# Changing a minibinder against serine O-acetyltransferase

Target, bacterial serine O-acetyltransferase: MYRIGKAFSFIPIVGIPIRYLFEYLIRILFSSDISLKSTIQGGLRFEHGHDIVIGADVFIGNNCKIFNGVTIGNKDPLLSSLGNQPKIGNNAILSTGSKILGNINIGNNVIVGANSVVLIDIPDNKKAVGIPCRILD

Starting binder: SNDSSASEEEKKEIKFMIKILIEMLKGHPEIPVPKKLYEIIVSLIKIMIEIFKGDPEIVKLLKELLELVKRVFVQ

Modelled complex:
């Protein structure tokens, strides 16, 4: 006999259990961990949106596209997320399996190649590919 | 104005998570789910619409989420 649903409707701090439920659903359904402390502007699209990690204090500009297996986060877990996370500009495409790590700036209209590891700033309108990435001309 | 049952910060967090879930559902083809799980998810969303009926933005997002769940989840 199932009775747990009633307990949640009577919790005085409704927001806390409900937001954890959404985090749980995203983790269960899409194998993804997306921090409530990230800032994501409008128009974000997920393509095959699963296995995605977006850390606290990450910034993502408008109209970005994120494929499966993308990680955006802090390079060093011992550092505070504040001031140590990637900032991604507008219209970026983050291809399957790419890792964008550390206190770096990804410019506007950047394309990060599949399975690339980005540890450096990428100027506007460039492609970055490889492990570690190089900027293509 | 908003219902005082949840803080403004908590309401912001809820809106953020609903928007993310909406975009992840949009990025997927049909997702097979057991009928009982589908019914639980739909019921939960309907309950949340009633809980947050004082916040039109949350209600709008939850209704959009509900329509996506009905379209994307297949039994």
């Amino acid at each position: 006999m199932y009775r747990i649903g009633k307990a949640f409707s009577f919790i005085p701090i409704v927001g806390i259990p409900i937001r954890y439920l959404f985090e749980y659903l995203i983790r269960i359904l899409f194998s993804s961990d997306i921090s409530l402390k990230s800032t994501i502007q409008g128009g974000l699209r997920f393509e095959h949106g699963h296995d995605i990690v977006i850390g606290a204090d990450v910034f993502i500009g408008n109209n970005c596209k994120i494929f499966n297996g993308v990680t955006i986060g802090n390079k060093d877990p011992l550092l505070s997320s504040l001031g140590n996370q990637p900032k991604i500009g507008n219209n970026a495409i983050l291809s399957t399996g790419s890792k964008i790590l550390g206190n770096i700036n990804i410019g506007n209209n950047v394309i990060v190649g599949a399975n690339s590891v980005v540890l450096i700033d990428i100027p506007d309108n460039k492609k970055a590919v490889g492990i570690p990435c190089r900027i293509l001309d | 104005s908003n219902d005082s049952s949840a803080s403004e910060e908590e309401k912001k967090e809820i809106k953020f998570m609903i928007k993310i879930l909406i975009e992840m559902l949009k990025g997927h083809p049909e997702i097979p789910v057991p009928k009982k799980l589908y019914e639980i998810i739909v019921s939960l969303i309907k309950i949340m619409i009633e809980i947050f009926k004082g916040d039109p933005e949350i209600v709008k997002l939850l209704k959009e989420l509900l329509e996506l769940v009905k379209r994307v989840f297949v039994q």

Every structure and binding effect here is computed, not measured.

## Helix 2 and the middle of helix 1

Q: Can Ile51→Trp in the binder be regarded as beneficial?

A: No, it is predicted to be inconsequential. Ile51 grazes the target's Val14, and tryptophan only brushes its Arg3 and Ile18, so the bulk finds little to rest against. The starting design remains the template, our best so far.

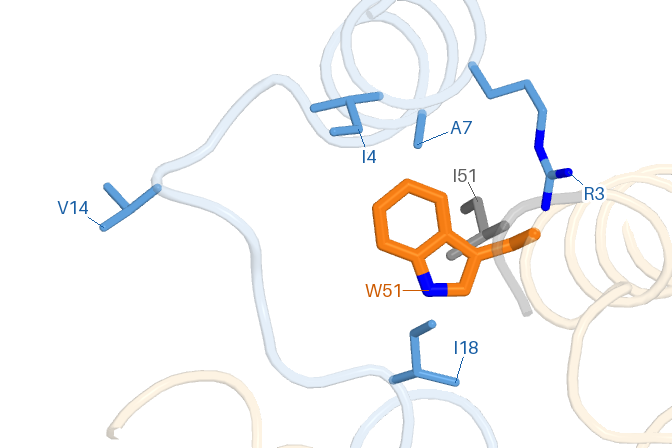
Ile51→Trp near Arg3, Val14 and Ile18, with the old side chain gray, the new one orange and target residues blue. The close-ups each come from a single predicted structure, whose polar contacts are dashed; the text goes by what most predictions agree on, which may be fewer bonds.

Q: Does Leu21→Phe damage the interface?

A: No, it is predicted to benefit binding. Leucine lies against the target's Phe22, Ile26 and Phe30; phenylalanine keeps these and reaches Leu29. The larger ring probably covers this hydrophobic helix face more fully. This mutant becomes the template.

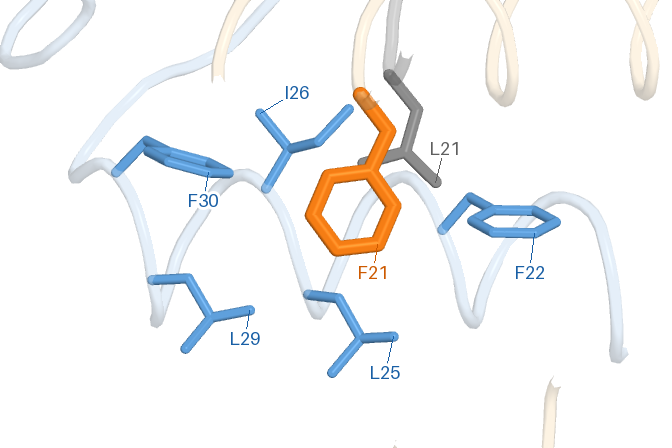
Leu21→Phe beside the target's Phe22, Ile26, Leu29 and Phe30.

Q: In what direction, if any, do Ser1→Thr and Ile20→Lys move binding?

A: Sharply downward, by prediction. Ser1 makes no lasting contact, whereas Ile20 nestles against the target's Ile26, Ile34 and Phe46. The mutant cannot be placed reliably on the target. Burying a charge among oily side chains is the likely cause, though neither change is tested alone.

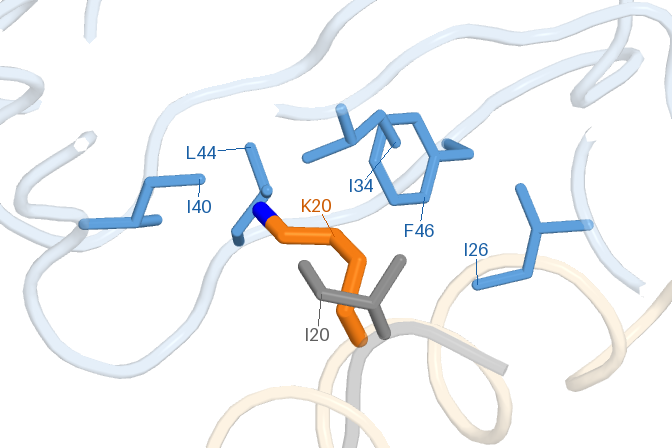
Ile20→Lys, laid onto the template's pose, near the target's Ile26, Ile34 and Phe46.

## The target's loops

Q: Does Phe16→His leave binding better or worse than the template's?

A: Neither; predicted binding is about equal. Histidine keeps phenylalanine's contacts with the target's Leu36 and Ile40 and adds hydrogen bonds to its Ser38, backbone included. These may merely repay the cost of taking a polar ring out of water. Phe16 stays.

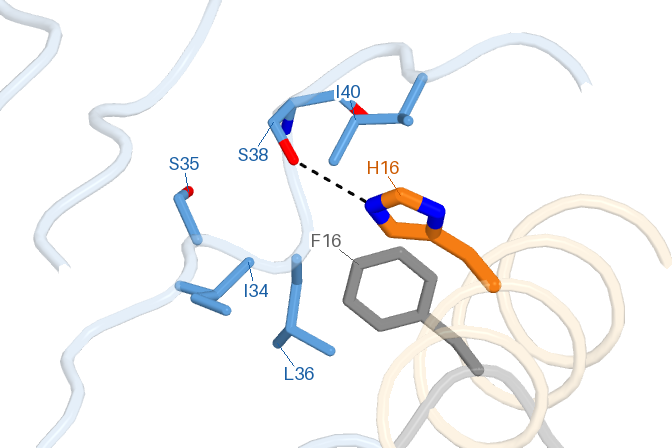
Phe16→His beside the target's Leu36, Ser38 and Ile40.

Q: What does Gly27→Ser do to affinity?

A: It raises predicted affinity. Glycine makes a backbone hydrogen bond with the target's His48. Serine instead bonds to the backbone of its Gly49 and rests on Phe46 and Glu47, suggesting that a small polar side chain suits this spot where strand meets loop. Ser27 joins the template.

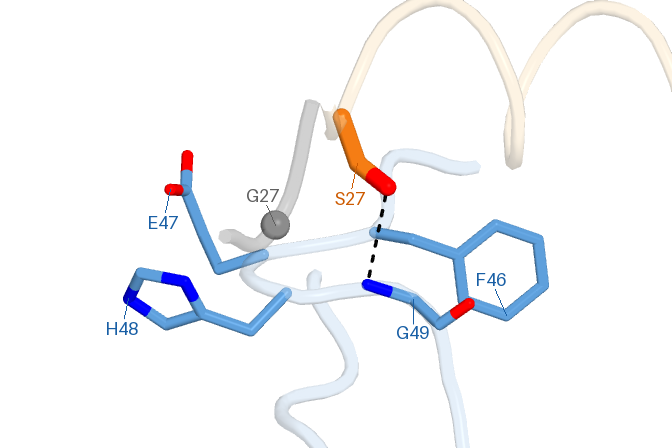
Gly27→Ser beside the target's Phe46, Glu47, His48 and Gly49.

## The periphery and the hydrophobic patch

Q: Is binding better after Ile51→Ala, or not?

A: Not better; the prediction is essentially unchanged. Neither residue holds a contact with the target. Since tryptophan also makes no difference, position 51 seems to contribute little.

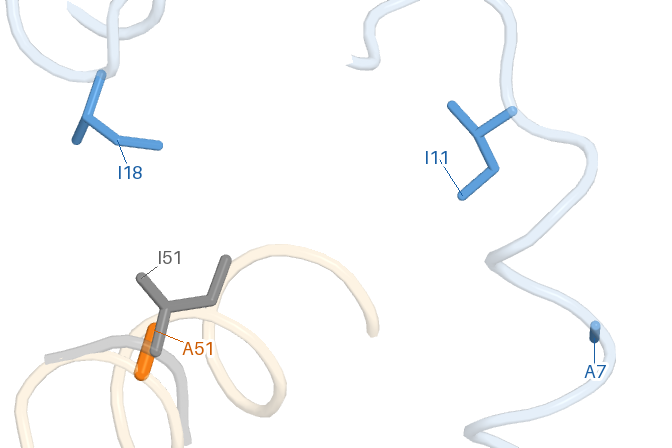
Ile51→Ala near the target's Ala7, Ile11 and Ile18.

Q: Can Asn2→Phe be considered helpful for engaging the target?

A: No, its computed effect is negligible. Neither side chain settles on the target from this terminal loop, and a hydrophobic ring offers little without a partner.

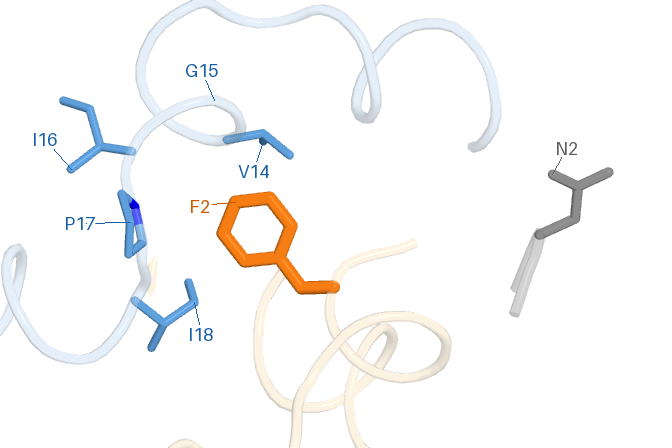
Asn2→Phe near the target's Val14, Gly15 and Ile16, with the old binder laid onto the new pose.

Q: Does the binder's Ile18→Phe harm the interface?

A: No, binding is expected to hold. Isoleucine touches the target's Phe22, and phenylalanine adds the target's Ile18. Meanwhile the binder's Leu44 loses the target's Leu21, which may offset the gain. The template keeps isoleucine.

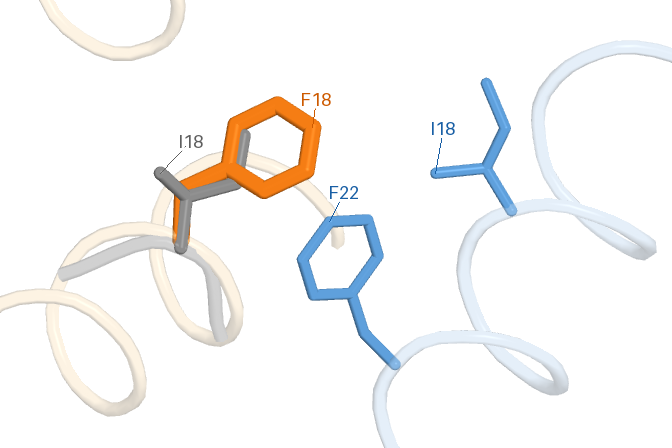
Ile18→Phe against the target's Ile18 and Phe22.

Q: Which way, if any, do Asp3→Ala and Phe21→Asp move binding?

A: Downward, in the prediction. Position 3 has no persistent contact either way. Phe21 spans the target's Phe22, Ile26, Leu29 and Phe30, while aspartate only skims the first two, and the binder's Met17 also loses Phe22. A short, charged side chain on this oily surface probably explains the loss, although the changes come together.

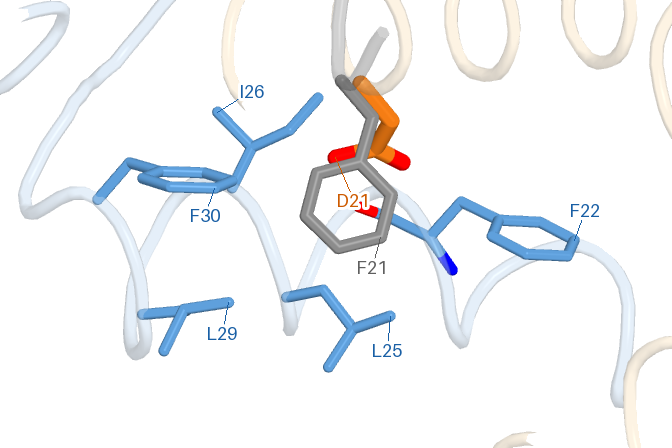
Phe21→Asp facing the target's Phe22, Ile26, Leu29 and Phe30.

Q: Does Ser4→Leu leave the binder gripping better or worse?

A: Neither; modelled binding looks about the same. At the start of helix 1, neither serine nor leucine engages the target.

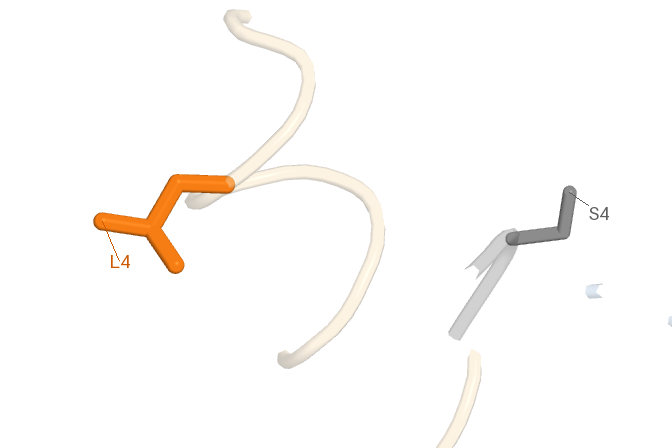
Ser4→Leu, with the old binder laid onto the new pose and no target residue close enough to draw.

Q: What do Glu10→Ala and Phe21→Met do to affinity?

A: They leave predicted affinity about unchanged. Alanine gives up Glu10's salt bridge to the target's Arg19. Methionine keeps the target's Ile26 and Phe30, trading Phe22 and Leu29 for Leu25. A flexible hydrophobic chain may substitute for the ring, but new contacts from the binder's Ala6, Ser7 and Lys11 could mask a loss. Neither change is kept.

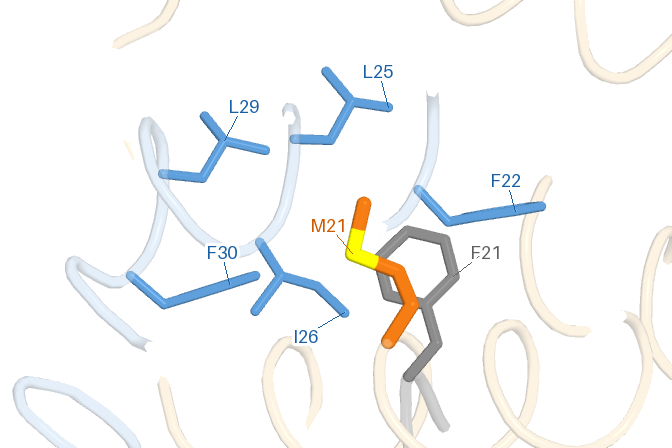
Phe21→Met against the target's Leu25, Ile26 and Phe30.

## Along helix 1 and its flanking loops

Q: Is binding better after Phe16→His and Ile31→Val, or not?

A: Better, yes, as predicted. Histidine loses the target's Ile34, keeps Leu36 and Ile40, and again hydrogen-bonds to Ser38. The shorter valine loosens its contact with the target's Phe30. Elsewhere, the binder's Glu10 gains a hydrogen bond to the target's Ile16 backbone, and Glu13 a salt bridge to the target's Lys37. His16 alone was neutral on an earlier template and Val31 is never tested alone, so neither can claim the credit. Both enter the template.

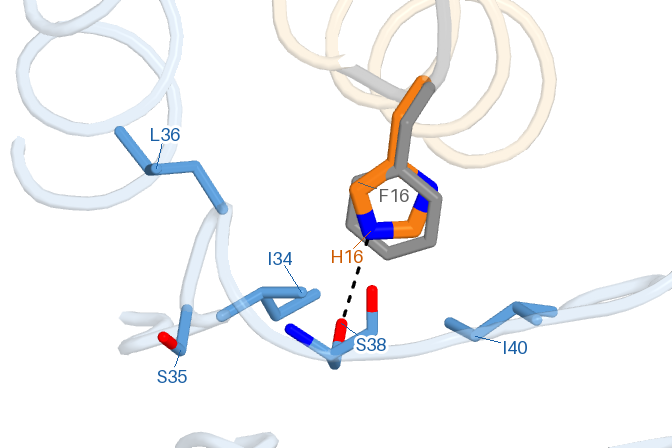
Phe16→His beside the target's Ile34, Leu36, Ser38 and Ile40.

Q: Can Phe21→Tyr with Phe52→Leu be regarded as beneficial?

A: No, the pair is predicted to be highly detrimental. Tyrosine hydrogen-bonds to the backbone of the target's Phe22 and Ile26 but loses Leu29 and Phe30. Leu52 drops phenylalanine's contact with the target's Ile18. A hydroxyl in the hydrophobic patch and lost packing from helix 2 could both contribute.

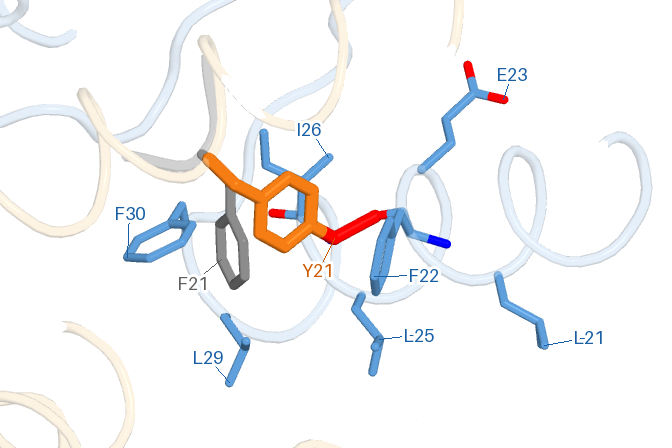
Phe21→Tyr among the target's Phe22, Ile26, Leu29 and Phe30.

Q: Does Asn2→His damage the interface?

A: No, predicted binding holds. Like asparagine and phenylalanine here, histidine finds no stable partner on the target.

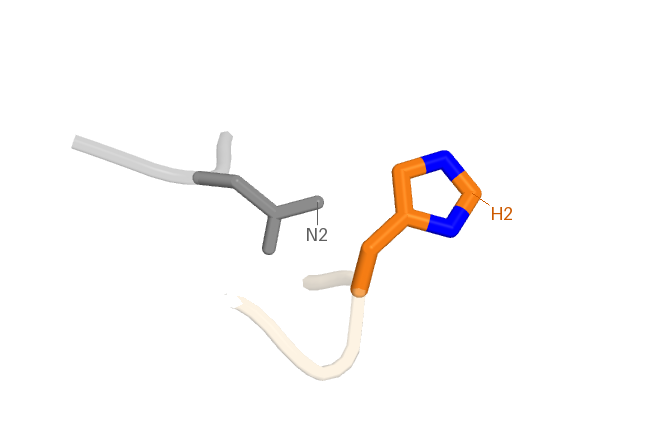
Asn2→His, with the old binder laid onto the new pose and no target residue near enough to show.

Q: In what direction, if any, does Glu10→Met move binding?

A: It is predicted to stay put. Glutamate hydrogen-bonds to the backbone of the target's Gly15 and Ile16; methionine instead lies against its Ile11, Pro12, Gly15 and Arg19. Packing apparently compensates for the lost bonds. Glu10 stays.

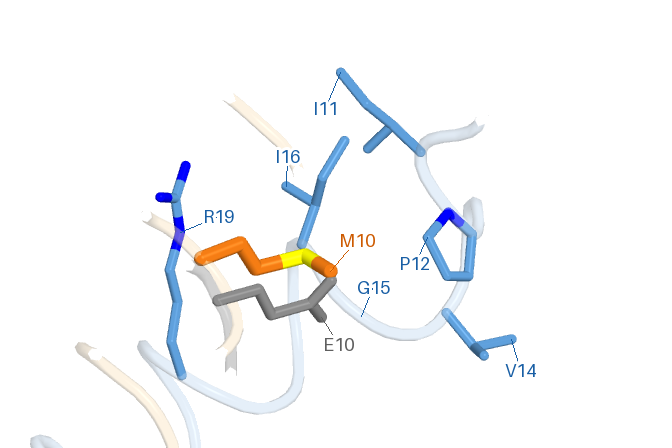
Glu10→Met near the target's Ile11, Pro12, Gly15, Ile16 and Arg19.

Q: Does Phe21→His leave binding better or worse?

A: Much worse, by prediction. Histidine still touches the target's Phe22, Leu25 and Ile26, even hydrogen-bonding to the Phe22 backbone, but loses Leu29 and Phe30. This single change suggests that a ring is not enough: the patch seems to need a nonpolar side chain.

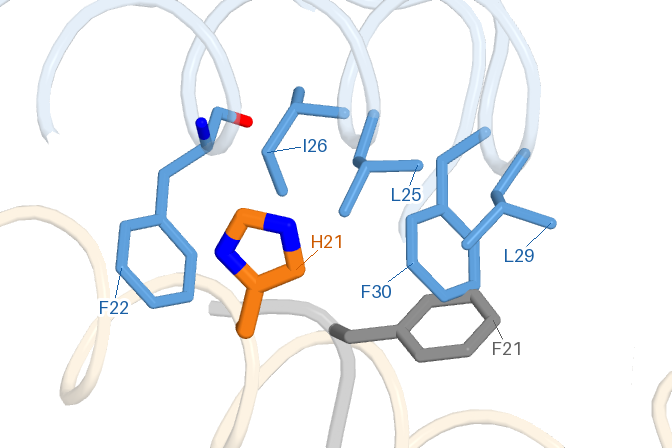
Phe21→His facing the target's Phe22, Leu25, Ile26, Leu29 and Phe30.

Q: What does the binder's Glu23→Tyr do to affinity?

A: It lowers computed affinity. Tyrosine keeps glutamate's contact with the target's Phe46 and adds the target's Leu44, but the binder's Ile20 loses Phe46. The bulky ring may disturb its neighbor's packing, so Glu23 stays.

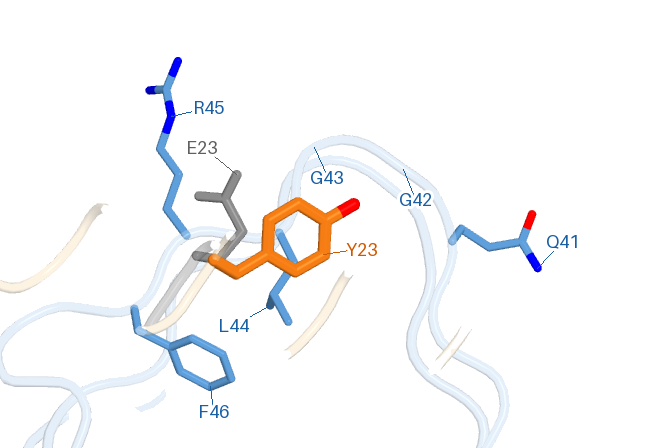
Glu23→Tyr beside the target's Leu44, Arg45 and Phe46.

Q: Is binding better after Asn2→Asp and Phe21→Tyr, or not?

A: No, it is predicted to be far worse. Position 2 remains unengaged. Tyrosine again bonds to the backbone of the target's Phe22 and Ile26, this time losing Leu25 and Leu29. With other changes at position 2 neutral and both tyrosine mutants faring badly, the added hydroxyl is the likely cause.

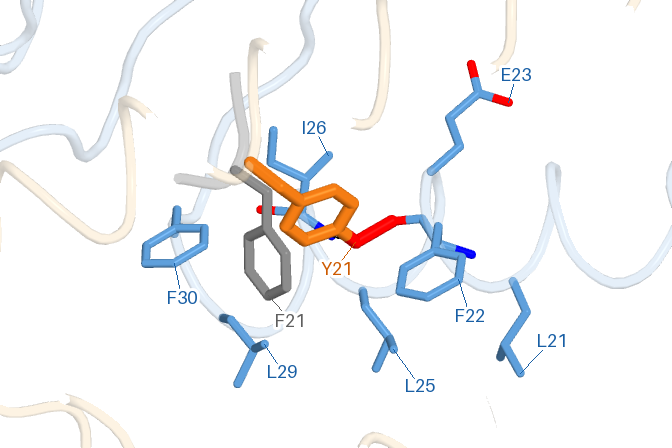
Phe21→Tyr against the target's Phe22, Leu25, Ile26, Leu29 and Phe30.

## The whole interface

The best design carries Phe16→His, Leu21→Phe, Gly27→Ser and Ile31→Val, and is predicted to bind far better than the starting binder.

Its sequence: SNDSSASEEEKKEIKHMIKIFIEMLKSHPEVPVPKKLYEIIVSLIKIMIEIFKGDPEIVKLLKELLELVKRVFVQ

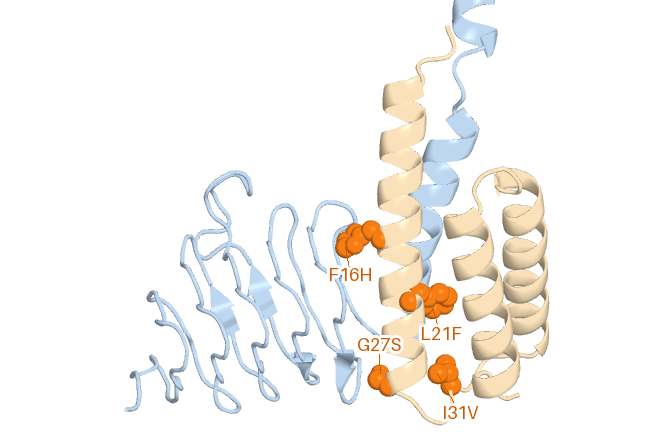
The final complex, with the target pale blue, the binder pale orange and side chains that differ from the start as orange spheres.

The predictions favor a hydrophobic face on the binder's helix 1. Phe21 covers the target's helix from Phe22 to Phe30, Ile20 and Met24 meet its Ile26, Ile34 and Phe46, and Met17 meets its Phe22 and Leu36. Position 21 wants a large nonpolar side chain: phenylalanine beats leucine, and methionine may serve. From helix 2, Met48 and Phe52 add packing on the target's Phe22 and Ile18.

Polar groups are favored around this core: a small Ser27 at the target's Gly49 backbone and, less certainly, His16 (in company with Val31) at its Ser38. The binder's Glu13 pairs with the target's Arg19 and Lys37, while binder positions 2, 4, 10 and 51 appear tolerant. The predictions argue against tyrosine at 23, charge at 20, and charged or polar side chains at 21, even those that form hydrogen bonds.